Engineer: The target is a short-chain dehydrogenase from Bradyrhizobium.

Target sequence: MSGELRNCNVVITGASAGVGRAAAHRFARAGARVGLIARDADALNDVKGELEGLGGAGFVAPADVSNPDEVFAAADSIVRQFGPIDVWINDAMVTVFSPVWKTSRA

Starting minibinder: EEHERLLLKAVELLKEEFSEYEVEEVPSEEGNEYIGRIEALDSGGGPVLLITLRLVYDEDSGKWILVIDIRAANSDDELADRIADFLVRIV

Predicted starting complex, target first:
């Protein structure tokens, strides 16, 4: 029951506040490893600390989601840290199709 | 078939979690990557929550990625928590 999402690698954009931050907490509490994407690295580090306080795992990958190259780099760093992505959550913005598009370029 | 089951599960869970809102479904219209869209509407017909679901194949890992796009009308902490709980349940 606890850790139902262990081995689940989740990426969340807009992770520094609002729905994204709340989702990060819930996924981490469920056992997921959470990649955190937003522009504000300091805010992301705060969220990572909160996840660690819950016993979960977070990885900070700052990026401007309007910039596909930054999103690719962030996704690559998360994959290097946690392994392949299982779930990708975009909060409030649609510009983050690039990580999914990246999976098609190979 | 698999996309239809995921969409139906998501709609059922959204109705359960947000029973005070009208939940509307817009089924997939574009192949295997776009599953559908779900809207929760307040009493005035205004969108409170918009969720789009897609399943995208990752050739590098050989796995399907569940892509969820969320647009919420406000920053209400209670609503944010409820959305987060819903997201965990559909995964």
């Amino acid at each position: 029951m606890s850790g139902e999402l262990r081995n689940c690698n989740v990426v969340i954009t807009g992770a520094s506040a609002g729905v994204g931050r709340a989702a990060a907490h819930r996924f981490a509490r469920a056992g997921a490893r959470v990649g955190l994407i937003a522009r504000d690295a300091d805010a992301l580090n705060d969220v990572k600390g909160e996840l660690e306080g819950l016993g979960g795992a977070g990885f900070v990958a700052p990026a401007d989601v309007s910039n596909p190259d930054e999103v690719f780099a962030a996704a690559d760093s998360i994959v290097r840290q946690f392994g392949p992505i299982d779930v990708w959550i975009n909060d409030a913005m649609v510009t983050v199709f690039s990580p999914v598009w990246k999976t098609s370029r190979a | 078939e698999e996309h239809e089951r995921l969409l139906l599960k998501a709609v059922e869970l959204l109705k359960e979690e947000f029973s005070e809102y009208e939940v509307e479904e817009v089924p997939s219209e574009e192949g295997n990557e776009y599953i559908g869209r779900i809207e929760a509407l307040d009493s005035g017909g205004g969108p409170v929550l918009l969720i789009t679901l897609r399943l995208v194949y990752d050739e590098d890992s050989g796995k399907w990625i569940l892509v969820i796009d969320i647009r919420a009308a406000n920053s209400d902490d209670e609503l944010a928590d409820r959305i987060a709980d819903f997201l965990v349940r559909i995964v």

Analyst: All structures and binding effects here are model predictions, so experiments might show something different.

Engineer: What does V26E+Y57F+R71S+I83V do to the binder?

Analyst: Predicted binding is unchanged, so the starting design remains our template. Binder positions 26 and 57 make no lasting target contact, and 71 only grazes it. On the binder's second helix, the smaller valine at 83 still reaches target V19.

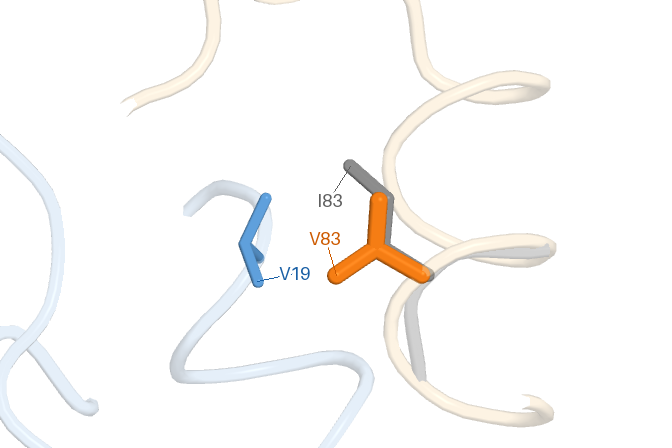
I83V beside target V19, with the old side chain gray, the new one orange and target residues blue. The close-ups each come from a single predicted structure, whose polar contacts are dashed; the discussion ignores those that don't recur across predictions.

Engineer: And I70V+L87M?

Analyst: The pair is predicted to be neutral and is not kept. On the binder's fourth strand, V70 retains a backbone hydrogen bond to target N90, loses target V19 and A92, and meets target D91. Methionine covers target F27 and I89 as leucine did.

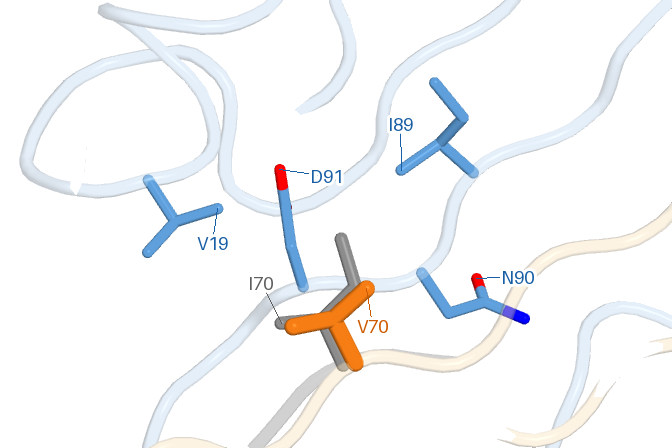
I70V with target V19, I89, N90 and D91.

Engineer: How does E33D+S61E+A80D+V91T fare?

Analyst: It ranks better and becomes the template. Binder D80 adds target G18 to its V19 contact, while T91 keeps target L5 and F27 but leaves V87. E61 stays against target P84, and D33 has no stable contact. Elsewhere, binder D58 and K63 gain packing on target K102 and P84, respectively. No single mutation can be credited.

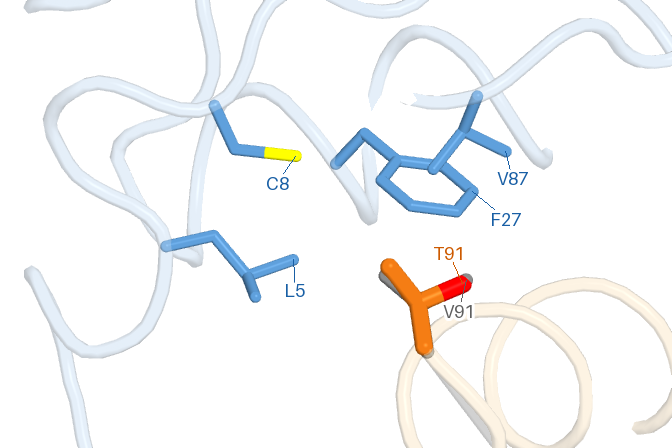
V91T with target L5, C8, F27 and V87.

Engineer: What about V67R+A84I?

Analyst: This variant is predicted to bind far worse. Binder R67 rests on target W88, and I84 meets the same target A22, A23 and R26 as alanine did. However, binder D80 loses target G18, and I83 loses target V19. The branched isoleucine may wedge the helices apart, though the arginine could also contribute.

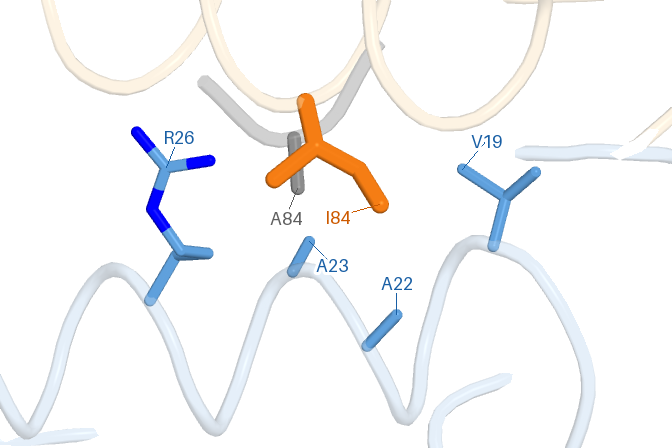
A84I with target V19, A22, A23 and R26.

Engineer: What happens with D85W+V88Y+T91N?

Analyst: It ranks about level, so the template stays. Binder W85 replaces a salt bridge to target R26 with packing, while binder D81 picks up a bridge to that arginine, perhaps compensating. Y88 leaves target R26 and F27 for L5, A30 and a hydrogen bond to E4. Binder N91 keeps only target F27.

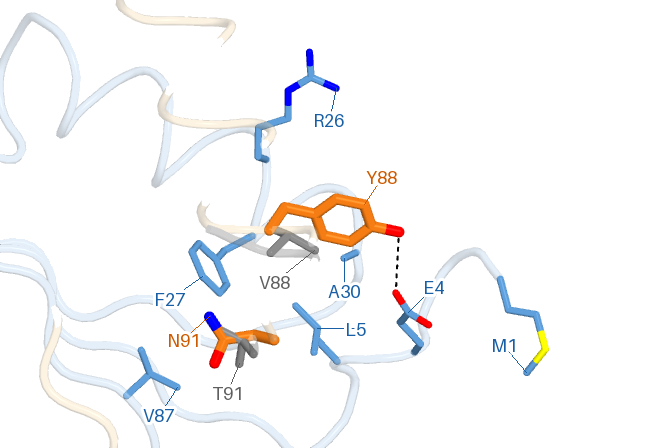
V88Y+T91N with nearby target residues, including E4, L5, F27 and A30.

Engineer: And E1S+I70V?

Analyst: Predicted binding is improved, and both mutations carry forward. Binder V70 now hydrogen-bonds through its backbone to target A92 as well as N90, while position 1 stays off the interface. Better strand pairing might help, but I70V lost that same bond alongside L87M, so the explanation is tentative.

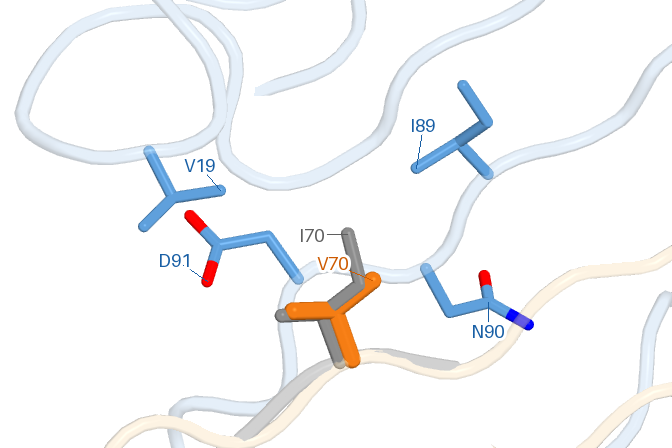
I70V with target V19, I89, N90 and D91.

Engineer: What is the effect of D33E+T52E+D60F+I68V?

Analyst: The set is predicted to be deleterious. Phenylalanine removes binder D60's salt bridge to target K102, a plausible cost. V68 preserves the backbone bonds to target W88 and N90 and touches target I89, which binder L87 loses. Binder positions 33 and 52 make little or no contact.

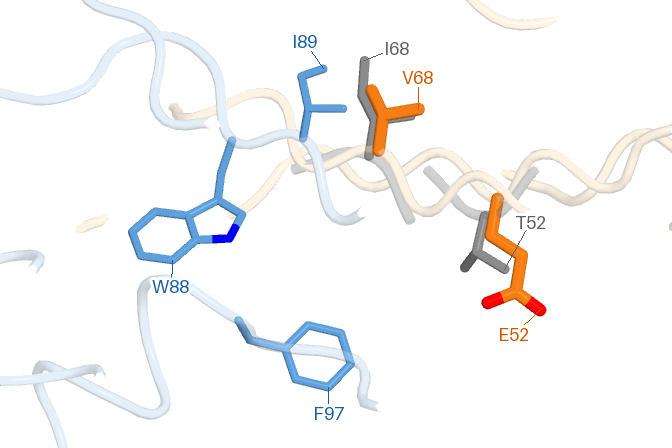
I68V+T52E with target W88, I89 and F97.

Engineer: How about R82Q+I83V+L87A+V88A?

Analyst: Predicted binding is greatly reduced, and the binder shifts. Position 82 had no stable contact, but binder residues 83, 87 and 88 all lose theirs, releasing target V19, R26, F27 and I89. The alanines are probably too short to cover this largely hydrophobic patch.

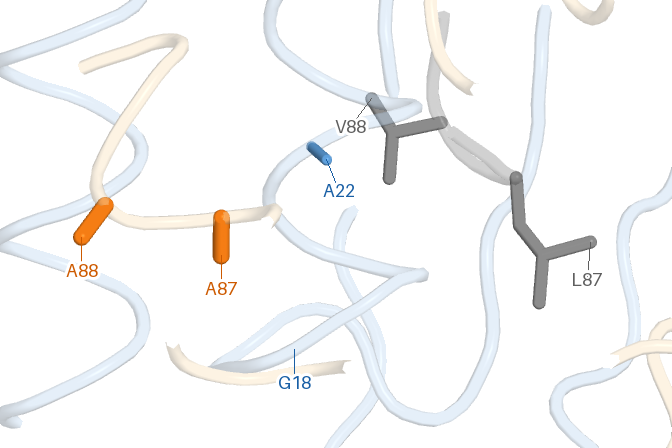
V88A+L87A near target G18 and A22, with the old binder superimposed on the new pose.

Engineer: What does D58Y+V88I give?

Analyst: It ranks worse. On the binder's third strand, tyrosine still lies against target K102 but cannot form aspartate's salt bridge. I88 keeps valine's contacts with target R26 and F27, making the lost charge pair the likelier cause.

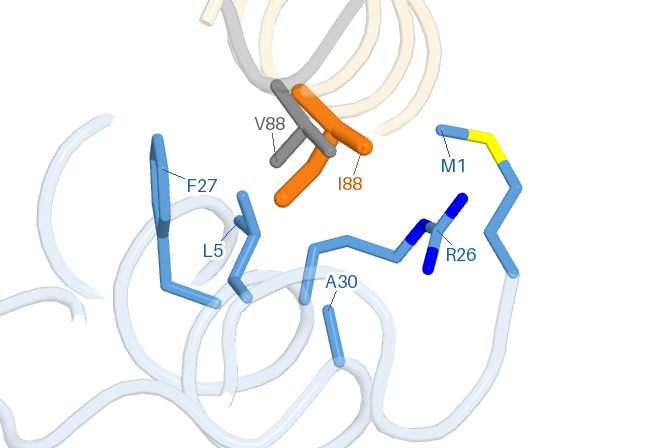
V88I with target M1, L5, R26, F27 and A30.

Engineer: And I35V+E59P+L87M?

Analyst: This combination is expected to enhance affinity and becomes the template. Binder M87 keeps target F27 and I89, and neighboring V88 gains target L5. V35 and P59 make no lasting contact, though proline might stiffen its loop. L87M was in a neutral variant earlier, so the source of the gain is uncertain.

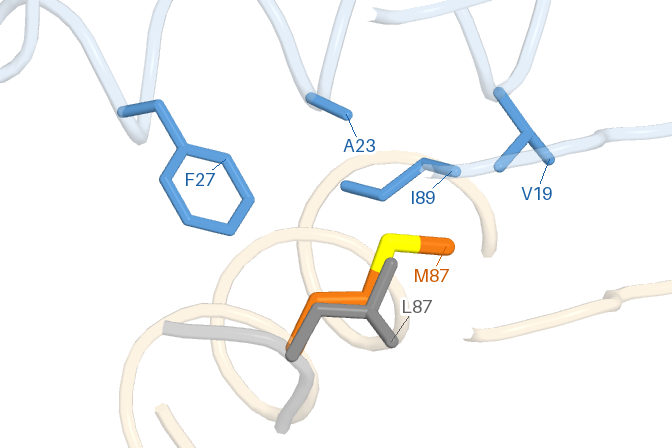
L87M with target V19, A23, F27 and I89.

Engineer: Where does E61W+D80A rank?

Analyst: About level with the template, which stays. Binder W61 adds target V79 to its P84 contact, while A80 keeps target V19 but drops G18, and binder V88 loses target L5. These changes may offset each other.

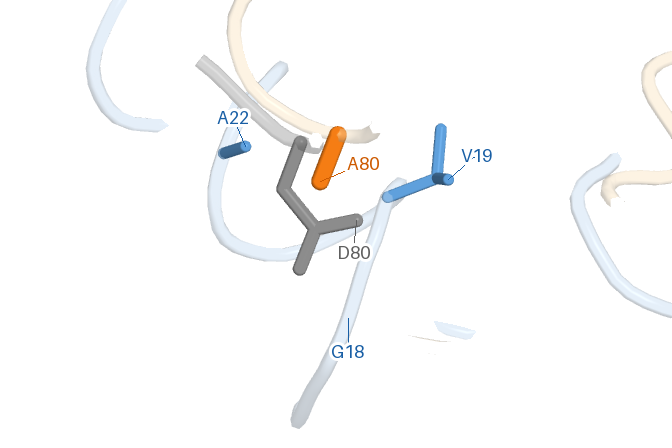
D80A with target G18, V19 and A22.

Engineer: What about R71K+D85E?

Analyst: Predicted binding is unchanged, and neither is adopted. Both conserve charge: binder E85 maintains the salt bridge to target R26, and K71 gives up only a glancing contact with target M93.

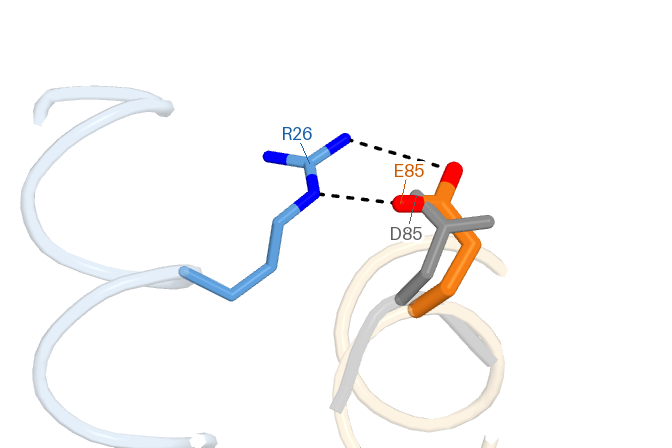
D85E with target R26.

Engineer: And D60E+L66V?

Analyst: They are predicted to be neutral, leaving the template as it is. Binder E60 forms a salt bridge to target K102, which D60 only brushes in this template, while binder T91 loses target L5. V66 retains the bonds to target D86 and W88, which come from the backbone.

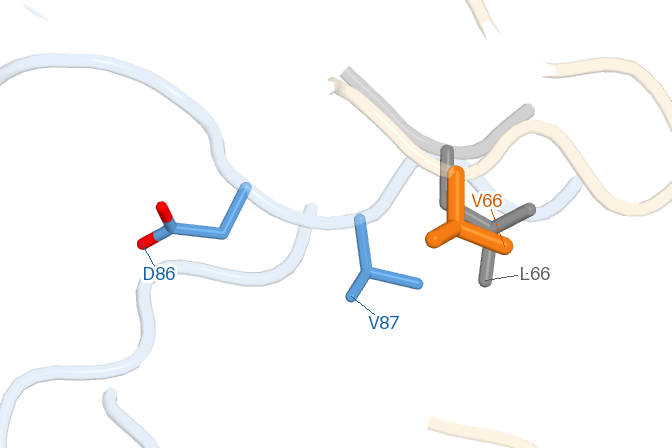
L66V with target D86 and V87.

Engineer: How does V56K+D60T+D69G+A84R compare?

Analyst: It is predicted to bind much worse, with a shifted pose. Binder K56 loses target P99, T60 is out of contact, and G69 gives up a hydrogen bond to target N90 and packing on T95. R84 keeps only target A22, possibly because it is bulky and repelled by target R26. Binder D58's salt bridge also breaks, so several causes are plausible.

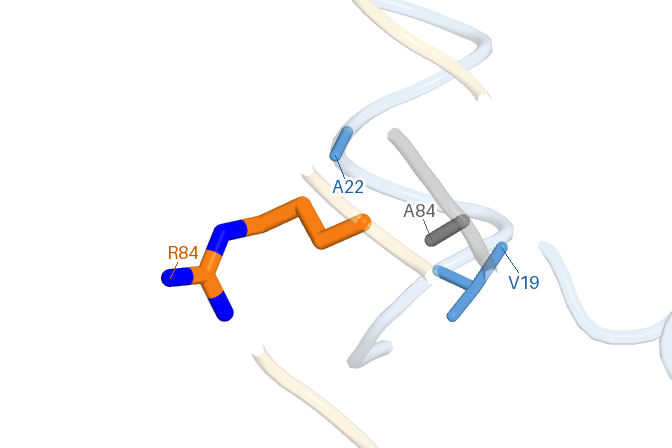
A84R near target V19 and A22, with the old binder superimposed on the new pose.

Engineer: What comes of D80L+I83P?

Analyst: Predicted binding is sharply reduced, and the binder docks differently. Both positions lose target V19, and 80 also loses target G18. Proline lacks the backbone hydrogen needed within a helix and may distort this one, although its effect is not isolated.

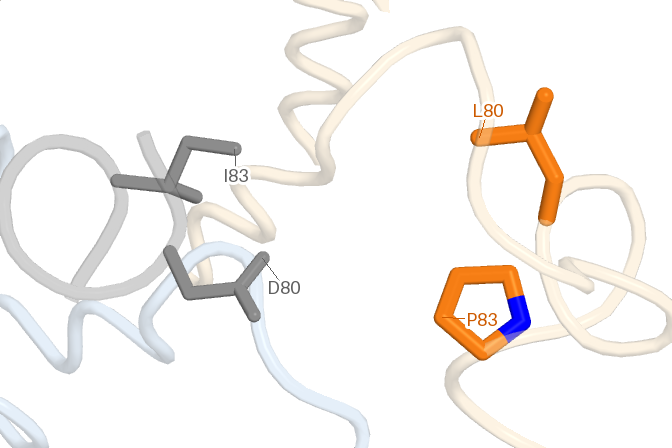
D80L+I83P, with the old binder superimposed on the new pose and no target residue close enough to draw.

Engineer: And D58K+K63Y+L66K?

Analyst: It ranks far worse. Binder K58 loses target K102, as like charges would suggest. Y63 keeps target P84 but forfeits the salt bridge to target D86. K66 preserves the backbone pairing and adds target V87, so the two lost bridges are the likelier explanation.

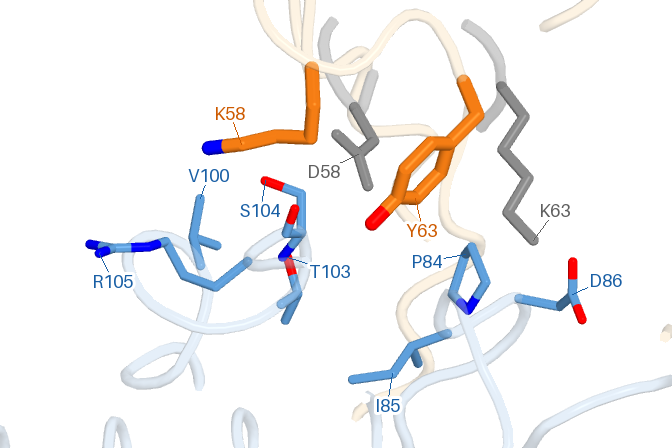
K63Y+D58K with nearby target residues, including P84, D86 and V100.

Engineer: Which design is best overall?

Analyst: The template that acquired I35V+E59P+L87M, on top of E33D+S61E+A80D+V91T and E1S+I70V. It ranks far better than the start, with a confidently predicted interface.

Final sequence: SEHERLLLKAVELLKEEFSEYEVEEVPSEEGNDYVGRIEALDSGGGPVLLITLRLVYDPDEGKWILVIDVRAANSDDELDDRIADFMVRIT

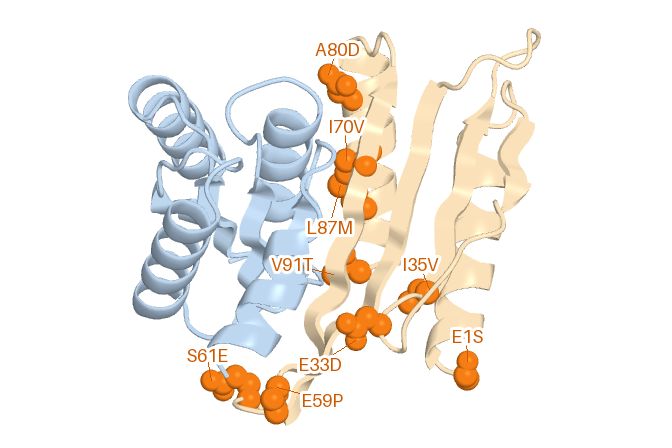
The final complex, with the target pale blue, the binder pale orange and side chains that differ from the start as orange spheres.

Engineer: What does this target want from a binder?

Analyst: The predictions favor a strand paired with the target's own, through backbone bonds from binder 66, 68 and 70 to target D86, W88 and N90. Binder I65 adds hydrophobic packing and D69 a hydrogen bond. Alongside, they favor a helix with hydrophobic residues at 83, 87 and 88 covering target V19, F27, I89 and L5, and a small alanine at 84.

Complementary charges are favored too: an acid at binder 58 for target K102, a base at 63 for target D86, and an acid at 85 or 81 for target R26. Binder positions 61, 71 and 91 appear tolerant.

Although mutations were always combined, the predictions suggest avoiding bulk at 84, proline within the helix, alanines at 87 and 88, and loss of the charges at 58 and 63.